Reshaping a nanobody against a Streptomyces HD domain protein

A glutamate stood out from one helix of our target, an HD domain-containing protein from Streptomyces. Around it lay methionines, histidines and a tryptophan, with more acidic residues further along. This was the surface facing our binder, a nanobody of 113 residues.

The target sequence: MDELTVDWAMHVAEAELHAALPRRWVHCMGVARRAAALGQISGENADLLVAAATLHDVGYAPRLATTGFHPLDGARFLRDEHGADERLVRLVANHVGSPLTGRPMEMFSYR

The starting nanobody: DVQLQASGGGSVQAGGSLRLSCVASQNLARFKLLGWYRQVPGSQRERVALIYRGFPIYAGSVEGRFTISRDNAKNSIYLQMNNLKPEDSAVYYCRATGLPQYWGQGTQVTVSS

In silico complex, binder last:
Amino acid sequence: MDELTVDWAMHVAEAELHAALPRRWVHCMGVARRAAALGQISGENADLLVAAATLHDVGYAPRLATTGFHPLDGARFLRDEHGADERLVRLVANHVGSPLTGRPMEMFSYR
Amino acid sequence: DVQLQASGGGSVQAGGSLRLSCVASQNLARFKLLGWYRQVPGSQRERVALIYRGFPIYAGSVEGRFTISRDNAKNSIYLQMNNLKPEDSAVYYCRATGLPQYWGQGTQVTVSS
């Protein structure tokens, strides 16, 4: 995961959330700021974390909310429309049960 | 095609301040994401600060000490660096992101103890 992934994630989140759900968009940018400040995560994993934080609530966007379960709606959007890295898709799909809302580091455990 | 010219580096004692500038040859307003990166020899280039639509994001090692800003009227990005530490010594690169992405040529910052 490289720097272009963070740029792409911020552009996508803005395109889907900024006008329609501005408070949700500000929330996503705040989570991205916290993810960026975690200096113990290096290189590729750091960019993956920032991208996932940026996009974690994208499924709330009105045009993406097909099932009404925003982690699934967001993950399907990222996979189907953007061909996103499967690690990112899984992080977005699973964030509701993740510690990001209370314990952010555990959200990014992979299986 | 966009050219980015980074400047403002130099030598400073620990605790000191520097202000980096990066001037673009074209209108910077078209870029939503701008940033500063740094690299020491033998290491990967690392993200220092990003600014997206006025929202800054910092690496943890510089948060509270560095401030990124942009001035679209002057086609410039700035990095104000306060309370500098020897660990901050690196070549600093500005970046305008997008397709294609653009990088400045770098400016050296050296912090002595």
């Amino acid at each position: 995961m490289d720097e272009l992934t963070v740029d792409w994630a911020m552009h996508v989140a803005e395109a889907e959330l900024h006008a329609a759900l501005p408070r949700r968009w500000v929330h996503c940018m705040g989570v991205a700021r916290r993810a960026a400040a975690l200096g113990q995560i290096s290189g590729e994993n750091a960019d993956l974390l920032v991208a996932a934080a940026t996009l974690h609530d994208v499924g709330y966007a009105p045009r993406l909310a097909t099932t009404g379960f925003h982690p699934l709606d967001g993950a399907r959007f990222l996979r189907d429309e953007h061909g996103a890295d499967e690690r990112l898709v899984r992080l977005v799909a699973n964030h509701v049960g993740s510690p990001l809302t209370g314990r952010p580091m555990e959200m990014f455990s992979y299986r | 095609d966009v050219q980015l010219q980074a400047s403002g580096g130099g030598s400073v004692q620990a605790g000191g301040s520097l202000r980096l500038s990066c001037v673009a040859s074209q209108n910077l307003a078209r870029f939503k994401l701008l940033g500063w990166y740094r690299q020491v020899p033998g290491s990967q280039r690392e993200r220092v600060a990003l600014i997206y639509r006025g929202f800054p994001i910092y690496a943890g090692s510089v948060e509270g000490r560095f401030t990124i800003s942009r001035d679209n009227a002057k086609n410039s990005i700035y990095l104000q660096m306060n309370n500098l530490k020897p660990e901050d010594s690196a070549v600093y690169y500005c970046r305008a992101t997008g397709l294609p992405q653009y990088w400045g040529q770098g400016t050296q910052v050296t912090v002595s103890s």

Every structure and outcome here was computed, and none was confirmed by experiment. Residues are numbered sequentially along each chain, without an antibody numbering scheme. Each mutant was made from, and compared with, the best design so far, which I will call the working design.

We began with F55W in the binder's CDR2 loop, where Phe55 rested on the target's Met29. The mutant showed reduced predicted binding. The model could not place it with confidence, so I can only suggest that the larger ring was hard to accommodate.

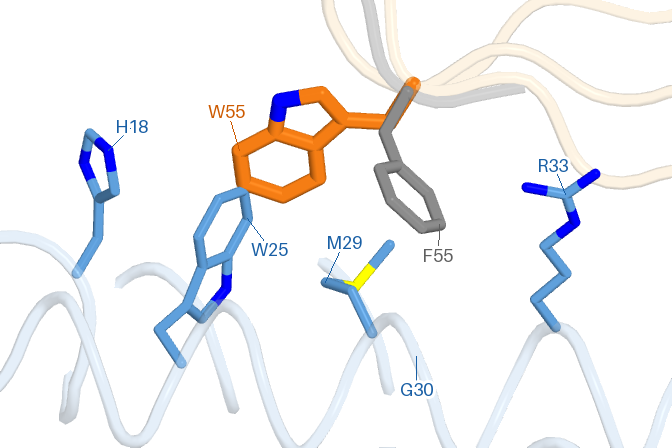
F55W is laid onto the earlier pose near Trp25, Met29 and Arg33, with the old side chain gray, the new one orange and target residues blue. Here and below, any dashes link polar atoms that lie close in one sampled model; the text follows the consensus of the predictions, so the two can differ.

F31L changed a CDR1 phenylalanine that had no lasting contact with the target. Per the model, binding moved neither up nor down, and Phe31 stayed. Leucine made no steady contact either, although the binder's Trp103 now reached the target's Glu3.

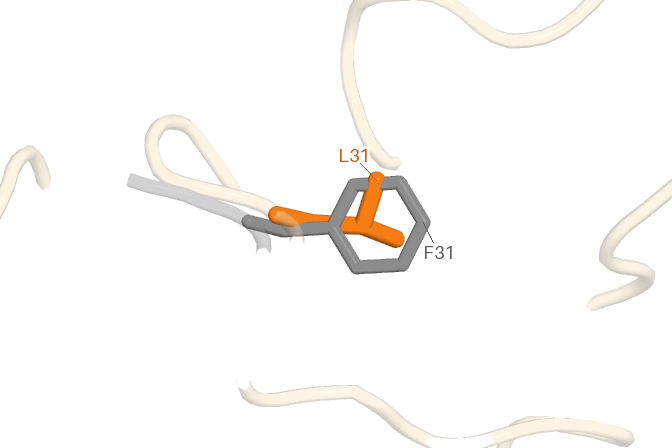
F31L is shown with no target residue close enough to draw.

R53G+R95H replaced two binder arginines, which formed salt bridges with the target's Glu14 and Glu3, respectively. This binder was predicted to stick worse than the working design. No reliable pose emerged. Losing positive charge against an acidic surface was a plausible cause, but neither swap could be singled out.

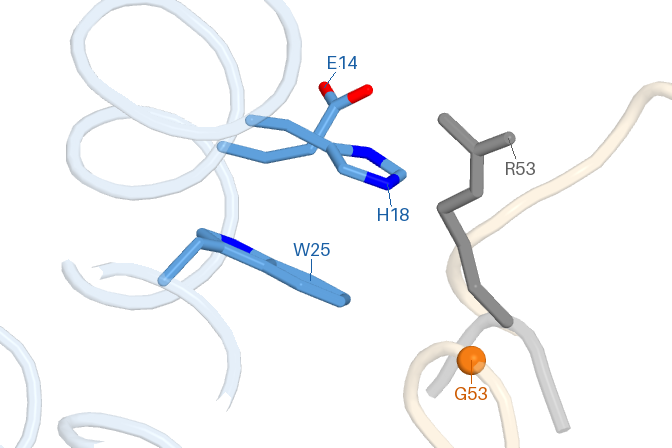
R53G is shown near the target's Glu14, His18 and Trp25.

F55I returned to the phenylalanine lying on the target's Met29. Computed binding after this swap was, tentatively, reduced. The pose was again uncertain. Since both a bigger ring and a branched chain had fared worse, the site seemed to prefer phenylalanine's size and flat shape.

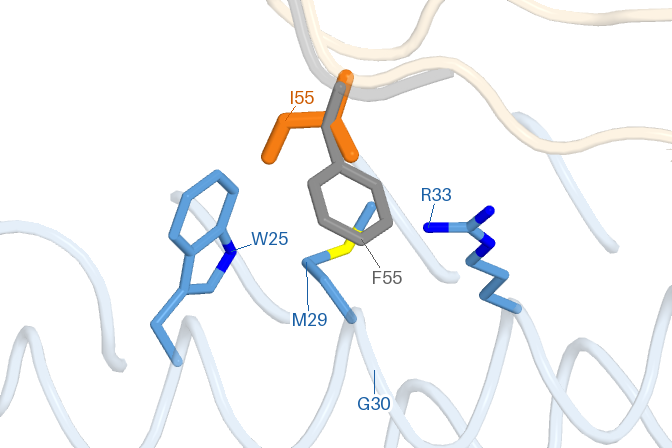
F55I is laid onto the earlier pose beside the target's Trp25, Met29 and Arg33.

G54D+P56A altered CDR2, where Gly54 had no steady partner and Pro56 only grazed the target's Arg33. The mutant was predicted to gain affinity, and it became the working design. Asp54 found no partner either, Ala56 still grazed Arg33, and the binder's Arg95 lost its salt bridge to the target's Glu3. These contacts did not explain the gain, which may have involved the loop's shape or flexibility.

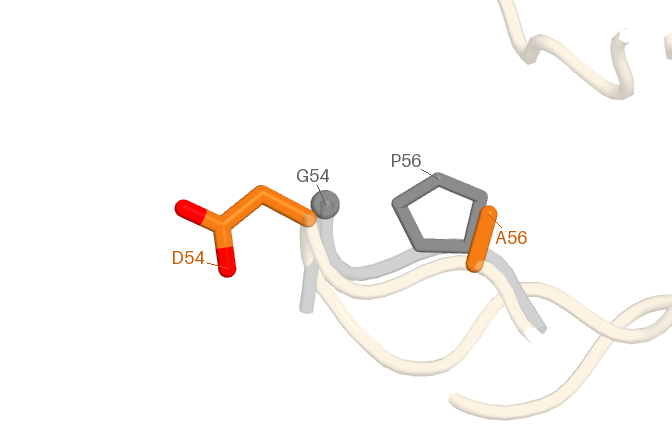
G54D+P56A is shown with no target residue near enough to appear.

R53H replaced the arginine that lay against the target's Glu14 and paired with its charge. The model suggested that this mutant might well bind as tightly as the working design, which kept Arg53. Histidine formed a hydrogen bond to Glu14, apparently an adequate substitute.

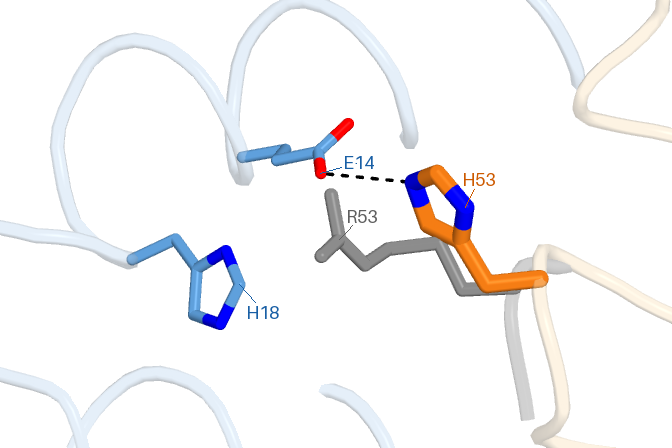
R53H is shown with the target's Glu14 and His18.

R53Y+R95I changed that same partner of Glu14 along with the binder's Arg95, by now without a steady contact. The mutant showed weaker modelled binding. Tyr53 lay against Glu14 and hydrogen-bonded to it, Ile95 made no lasting contact, and the binder's Thr97 gained a hydrogen bond to the target's Asp7. Nothing there clearly accounted for the loss.

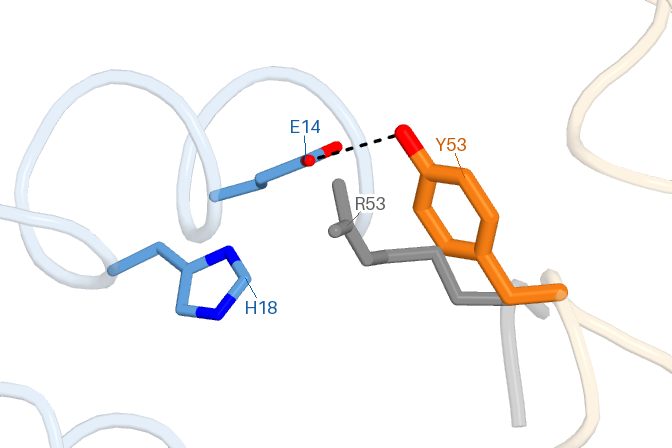
R53Y is shown beside the target's Glu14 and His18.

Next came Y52V+Y58D. Tyr52 nestled among the target's Met10, His11, Glu14, Trp25 and Met29 and hydrogen-bonded to Glu14, while Tyr58 brushed the target's Arg33, Ala36 and Ala37. Per the model, binding moved sharply downward. There was no trustworthy pose to inspect. Valine may have left a hollow, or aspartate may have been poorly suited to its surroundings.

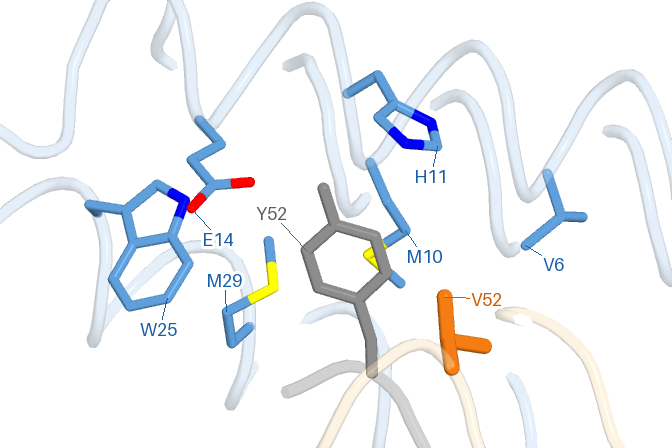
Y52V is shown among the target's Met10, His11, Glu14, Trp25 and Met29.

R95V changed only the CDR3 arginine, which had no stable hold on the target. The binder bearing it was expected to stick less well than the working design. Valine had no hold either, so direct contacts offered no explanation. Arginine may have supplied longer-range attraction to the acidic helix, which would also fit both earlier losses involving this position.

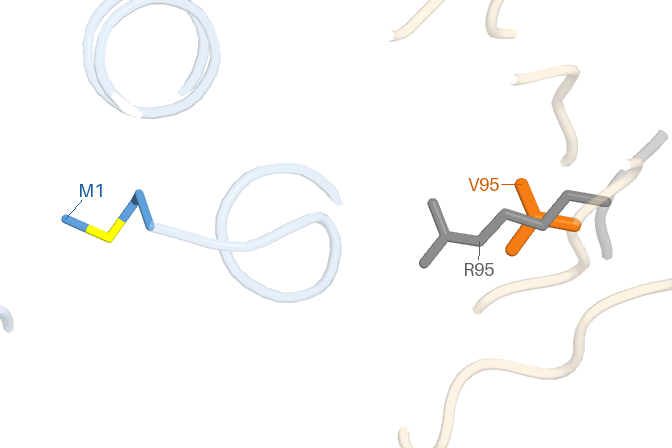
R95V is shown near the target's Met1.

K32N removed a CDR1 lysine that leaned on the target's Glu14 and formed a salt bridge with it. Predicted binding was, tentatively, unchanged, and Lys32 stayed. Asparagine merely skimmed the target's Asp7 and His11. The bridge seemed dispensable, perhaps because the binder's Arg53 also paired with Glu14.

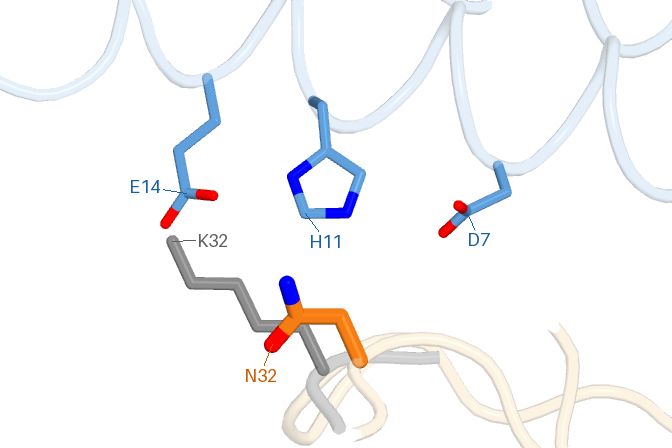
K32N is shown with the target's Asp7, His11 and Glu14.

L50D changed a CDR2 leucine in light contact with the target's Val6. The mutant was predicted to lose a great deal of affinity. It could not be placed reliably. A carboxylate is costly to strip of water, and a hydrophobic neighbour such as valine would probably have offered nothing in return.

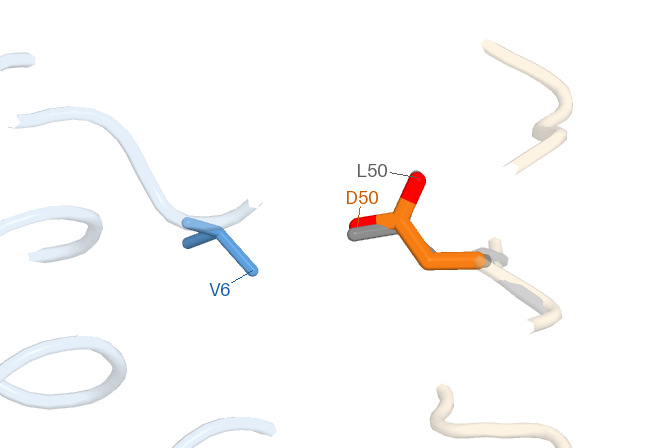
L50D is laid onto the earlier pose next to the target's Val6.

Y52Q revisited the tyrosine that bonded to the target's Glu14 and spanned the surface from Met10 to Met29. By the prediction, this mutant might well bind more tightly, and it became the working design. Gln52 hydrogen-bonded to the backbone of Met10 and lay against Met10, Glu14 and Trp25. The binder's Leu33 gained contact with the target's Met10 and His11, and its Arg47 with Val6, while its Ile57 left Ala36. A ring was evidently unnecessary, and a slimmer polar chain may have let its neighbours settle closer.

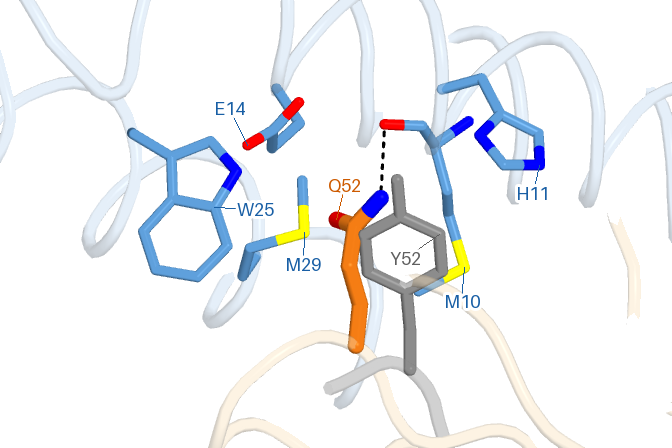
Y52Q is shown among the target's Met10, His11, Glu14, Trp25 and Met29.

T97S took a methyl group from a CDR3 threonine that pressed on the target's Asp7 and hydrogen-bonded to His11. The mutant showed greatly improved predicted binding and was carried forward. Ser97 hydrogen-bonded to both Asp7 and His11. In the binder's framework, Arg45 gained a salt bridge to the target's Glu3, and in CDR2, Leu50 settled onto the target's Val6. I would infer that the smaller side chain let the hydroxyl, and the surface around it, seat better.

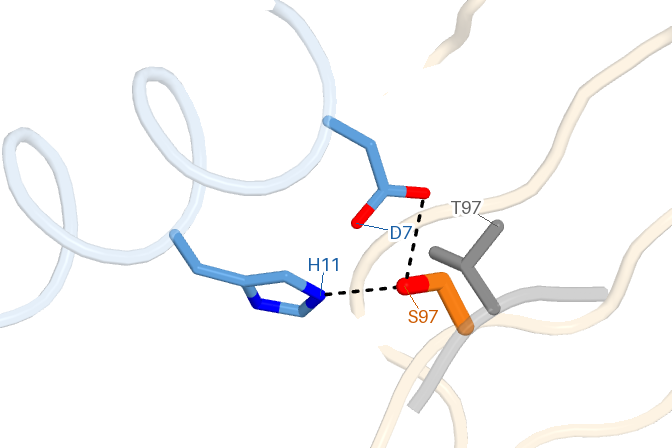
T97S is shown with the target's Asp7 and His11.

S97F replaced that serine, bonded to the target's Asp7 and His11, with an aromatic residue. Per the model, binding fell steeply. Phe97 lay against Asp7 without either hydrogen bond, and the binder's Arg45 and Tyr37 lost the target's Glu3 and Leu4, respectively. A bulky nonpolar ring probably pushed this polar patch apart.

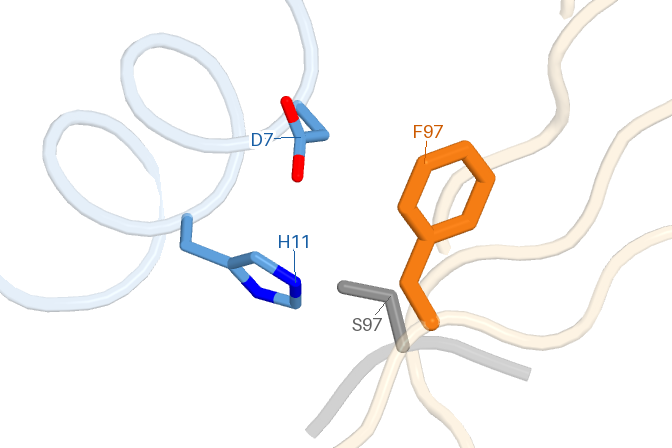
S97F is shown beside the target's Asp7 and His11.

R53Y now came alone, at a point when Arg53 paired with the target's Glu14, hydrogen-bonded to His18 and lay against His18 and Trp25. This binder was predicted to stick about as well as the working design, so arginine remained. Tyrosine hydrogen-bonded to Glu14 and covered the same residues, which apparently made up for the missing charge.

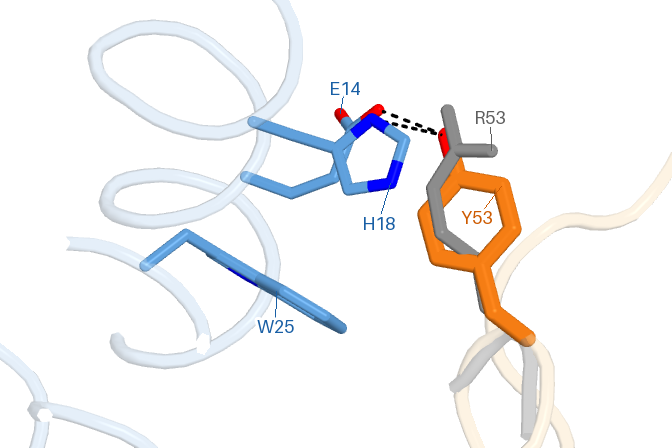
R53Y is shown with the target's Glu14, His18 and Trp25.

R53E+R95V changed the same arginine together with Arg95, which by then touched the target's Leu4 and formed a salt bridge with Asp7. Computed binding was, tentatively, much reduced. Glu53 put a negative charge beside the target's Glu14, Val95 had no steady partner, and the binder's Ser97 lost its bond to His11. Repulsion and lost attraction probably both contributed, in unknown shares.

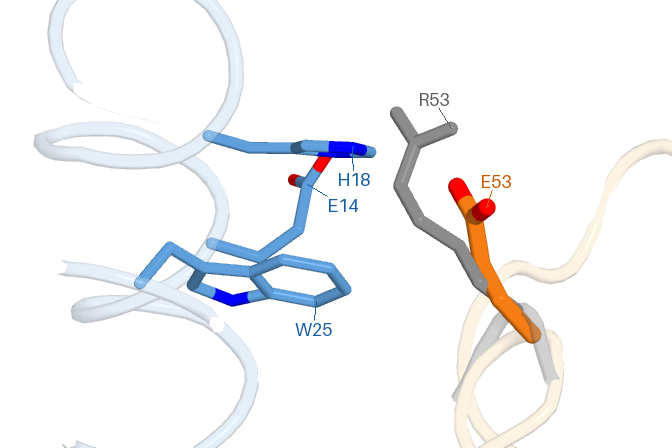
R53E is shown near the target's Glu14, His18 and Trp25.

L50W enlarged the leucine that now sat on the target's Val6 and Met10. The mutant was expected to lose affinity. Tryptophan touched Met10 and Ala36 instead, and the binder's Tyr37 and Arg45 let go of the target's Leu4 and Glu3. The added bulk may have shifted the framework away from that end of the target.

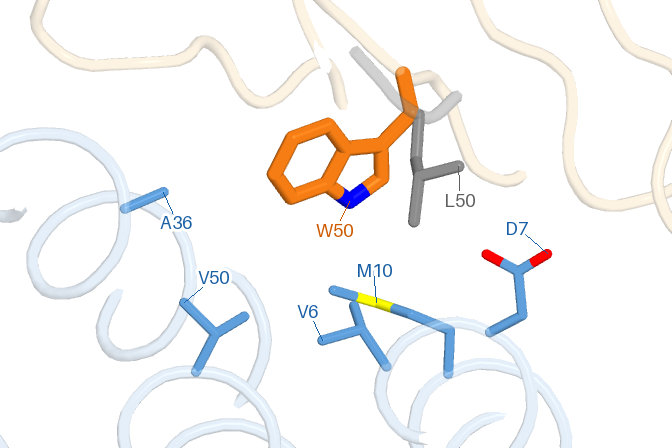
L50W is shown among the target's Val6, Asp7, Met10, Ala36 and Val50.

L33F+A59S changed a CDR1 leucine lying across the target's Asp7, Met10 and His11, and a CDR2 alanine just reaching the target's Ala36. The model indicated that this mutant might well bind far less tightly. Phe33 kept the same partners and Ser59 met the target's Ile41, but the binder's Arg45 lost Glu3 and its Tyr37 moved from Leu4 to Glu3. Either swap could have disturbed the fit.

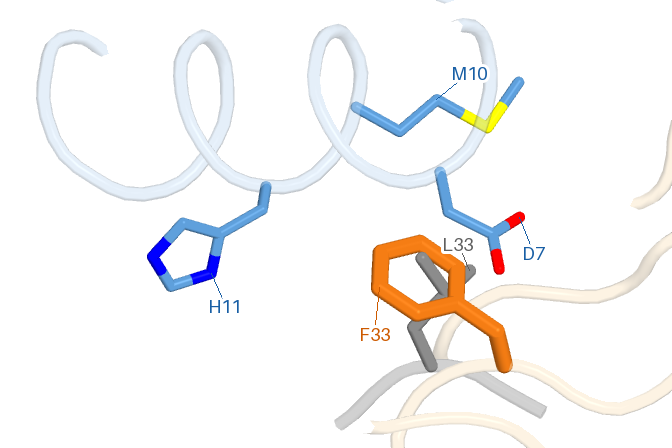
L33F is shown against the target's Asp7, Met10 and His11.

L50G removed the side chain resting on the target's Val6 and Met10. The mutant showed far weaker predicted binding. No dependable pose was found, but glycine probably left a gap in the hydrophobic contact. Together with aspartate and tryptophan, it suggested that both size and nonpolar character mattered here.

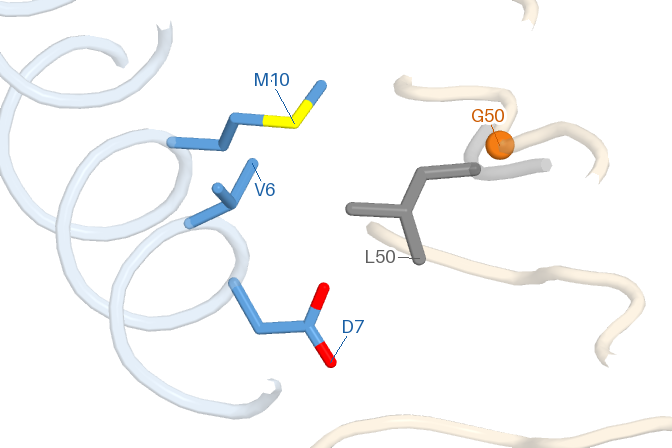
L50G is shown near the target's Val6, Asp7 and Met10.

The best design overall therefore carried Y52Q+G54D+P56A+T97S. It was predicted to bind far better than the starting nanobody, with a confidently modelled interface.

Its sequence: DVQLQASGGGSVQAGGSLRLSCVASQNLARFKLLGWYRQVPGSQRERVALIQRDFAIYAGSVEGRFTISRDNAKNSIYLQMNNLKPEDSAVYYCRASGLPQYWGQGTQVTVSS

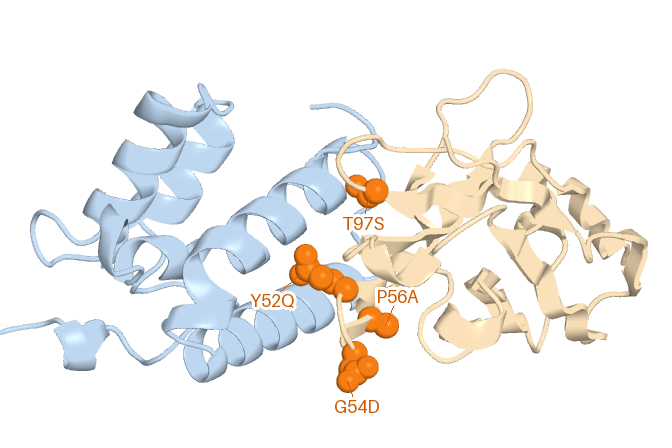
The whole final complex is shown with the target pale blue, the binder pale orange and the side chains that differ from the start as orange spheres.

So what did this target want from a binder? Over its hydrophobic stretch of Val6, Met10, Trp25 and Met29, the predictions favored closely sized nonpolar side chains, leucine at binder position 50 and phenylalanine at 55, with Leu33 and Ile57 alongside. They favored glutamine at 52, reaching the backbone of the target's Met10, and especially a small serine at 97, bonding to the target's Asp7 and His11. The binder's Asp54 and Ala56 were favored as a pair, for reasons that stayed unclear.

Around that core, the favored design met charge with opposite charge. Its Arg45, Arg47, Arg95 and Glu63 faced the target's Glu3, Asp47, Asp7 and Arg33, respectively, though of these only Arg95 was varied. The target's Glu14 was less particular, accepting arginine, histidine or tyrosine at binder position 53 and tolerating the loss of Lys32. The predictions argued against extra bulk at 50, 55 or 97, an acid or a gap at 50, giving up Arg95 and, less certainly, placing a negative charge beside that glutamate.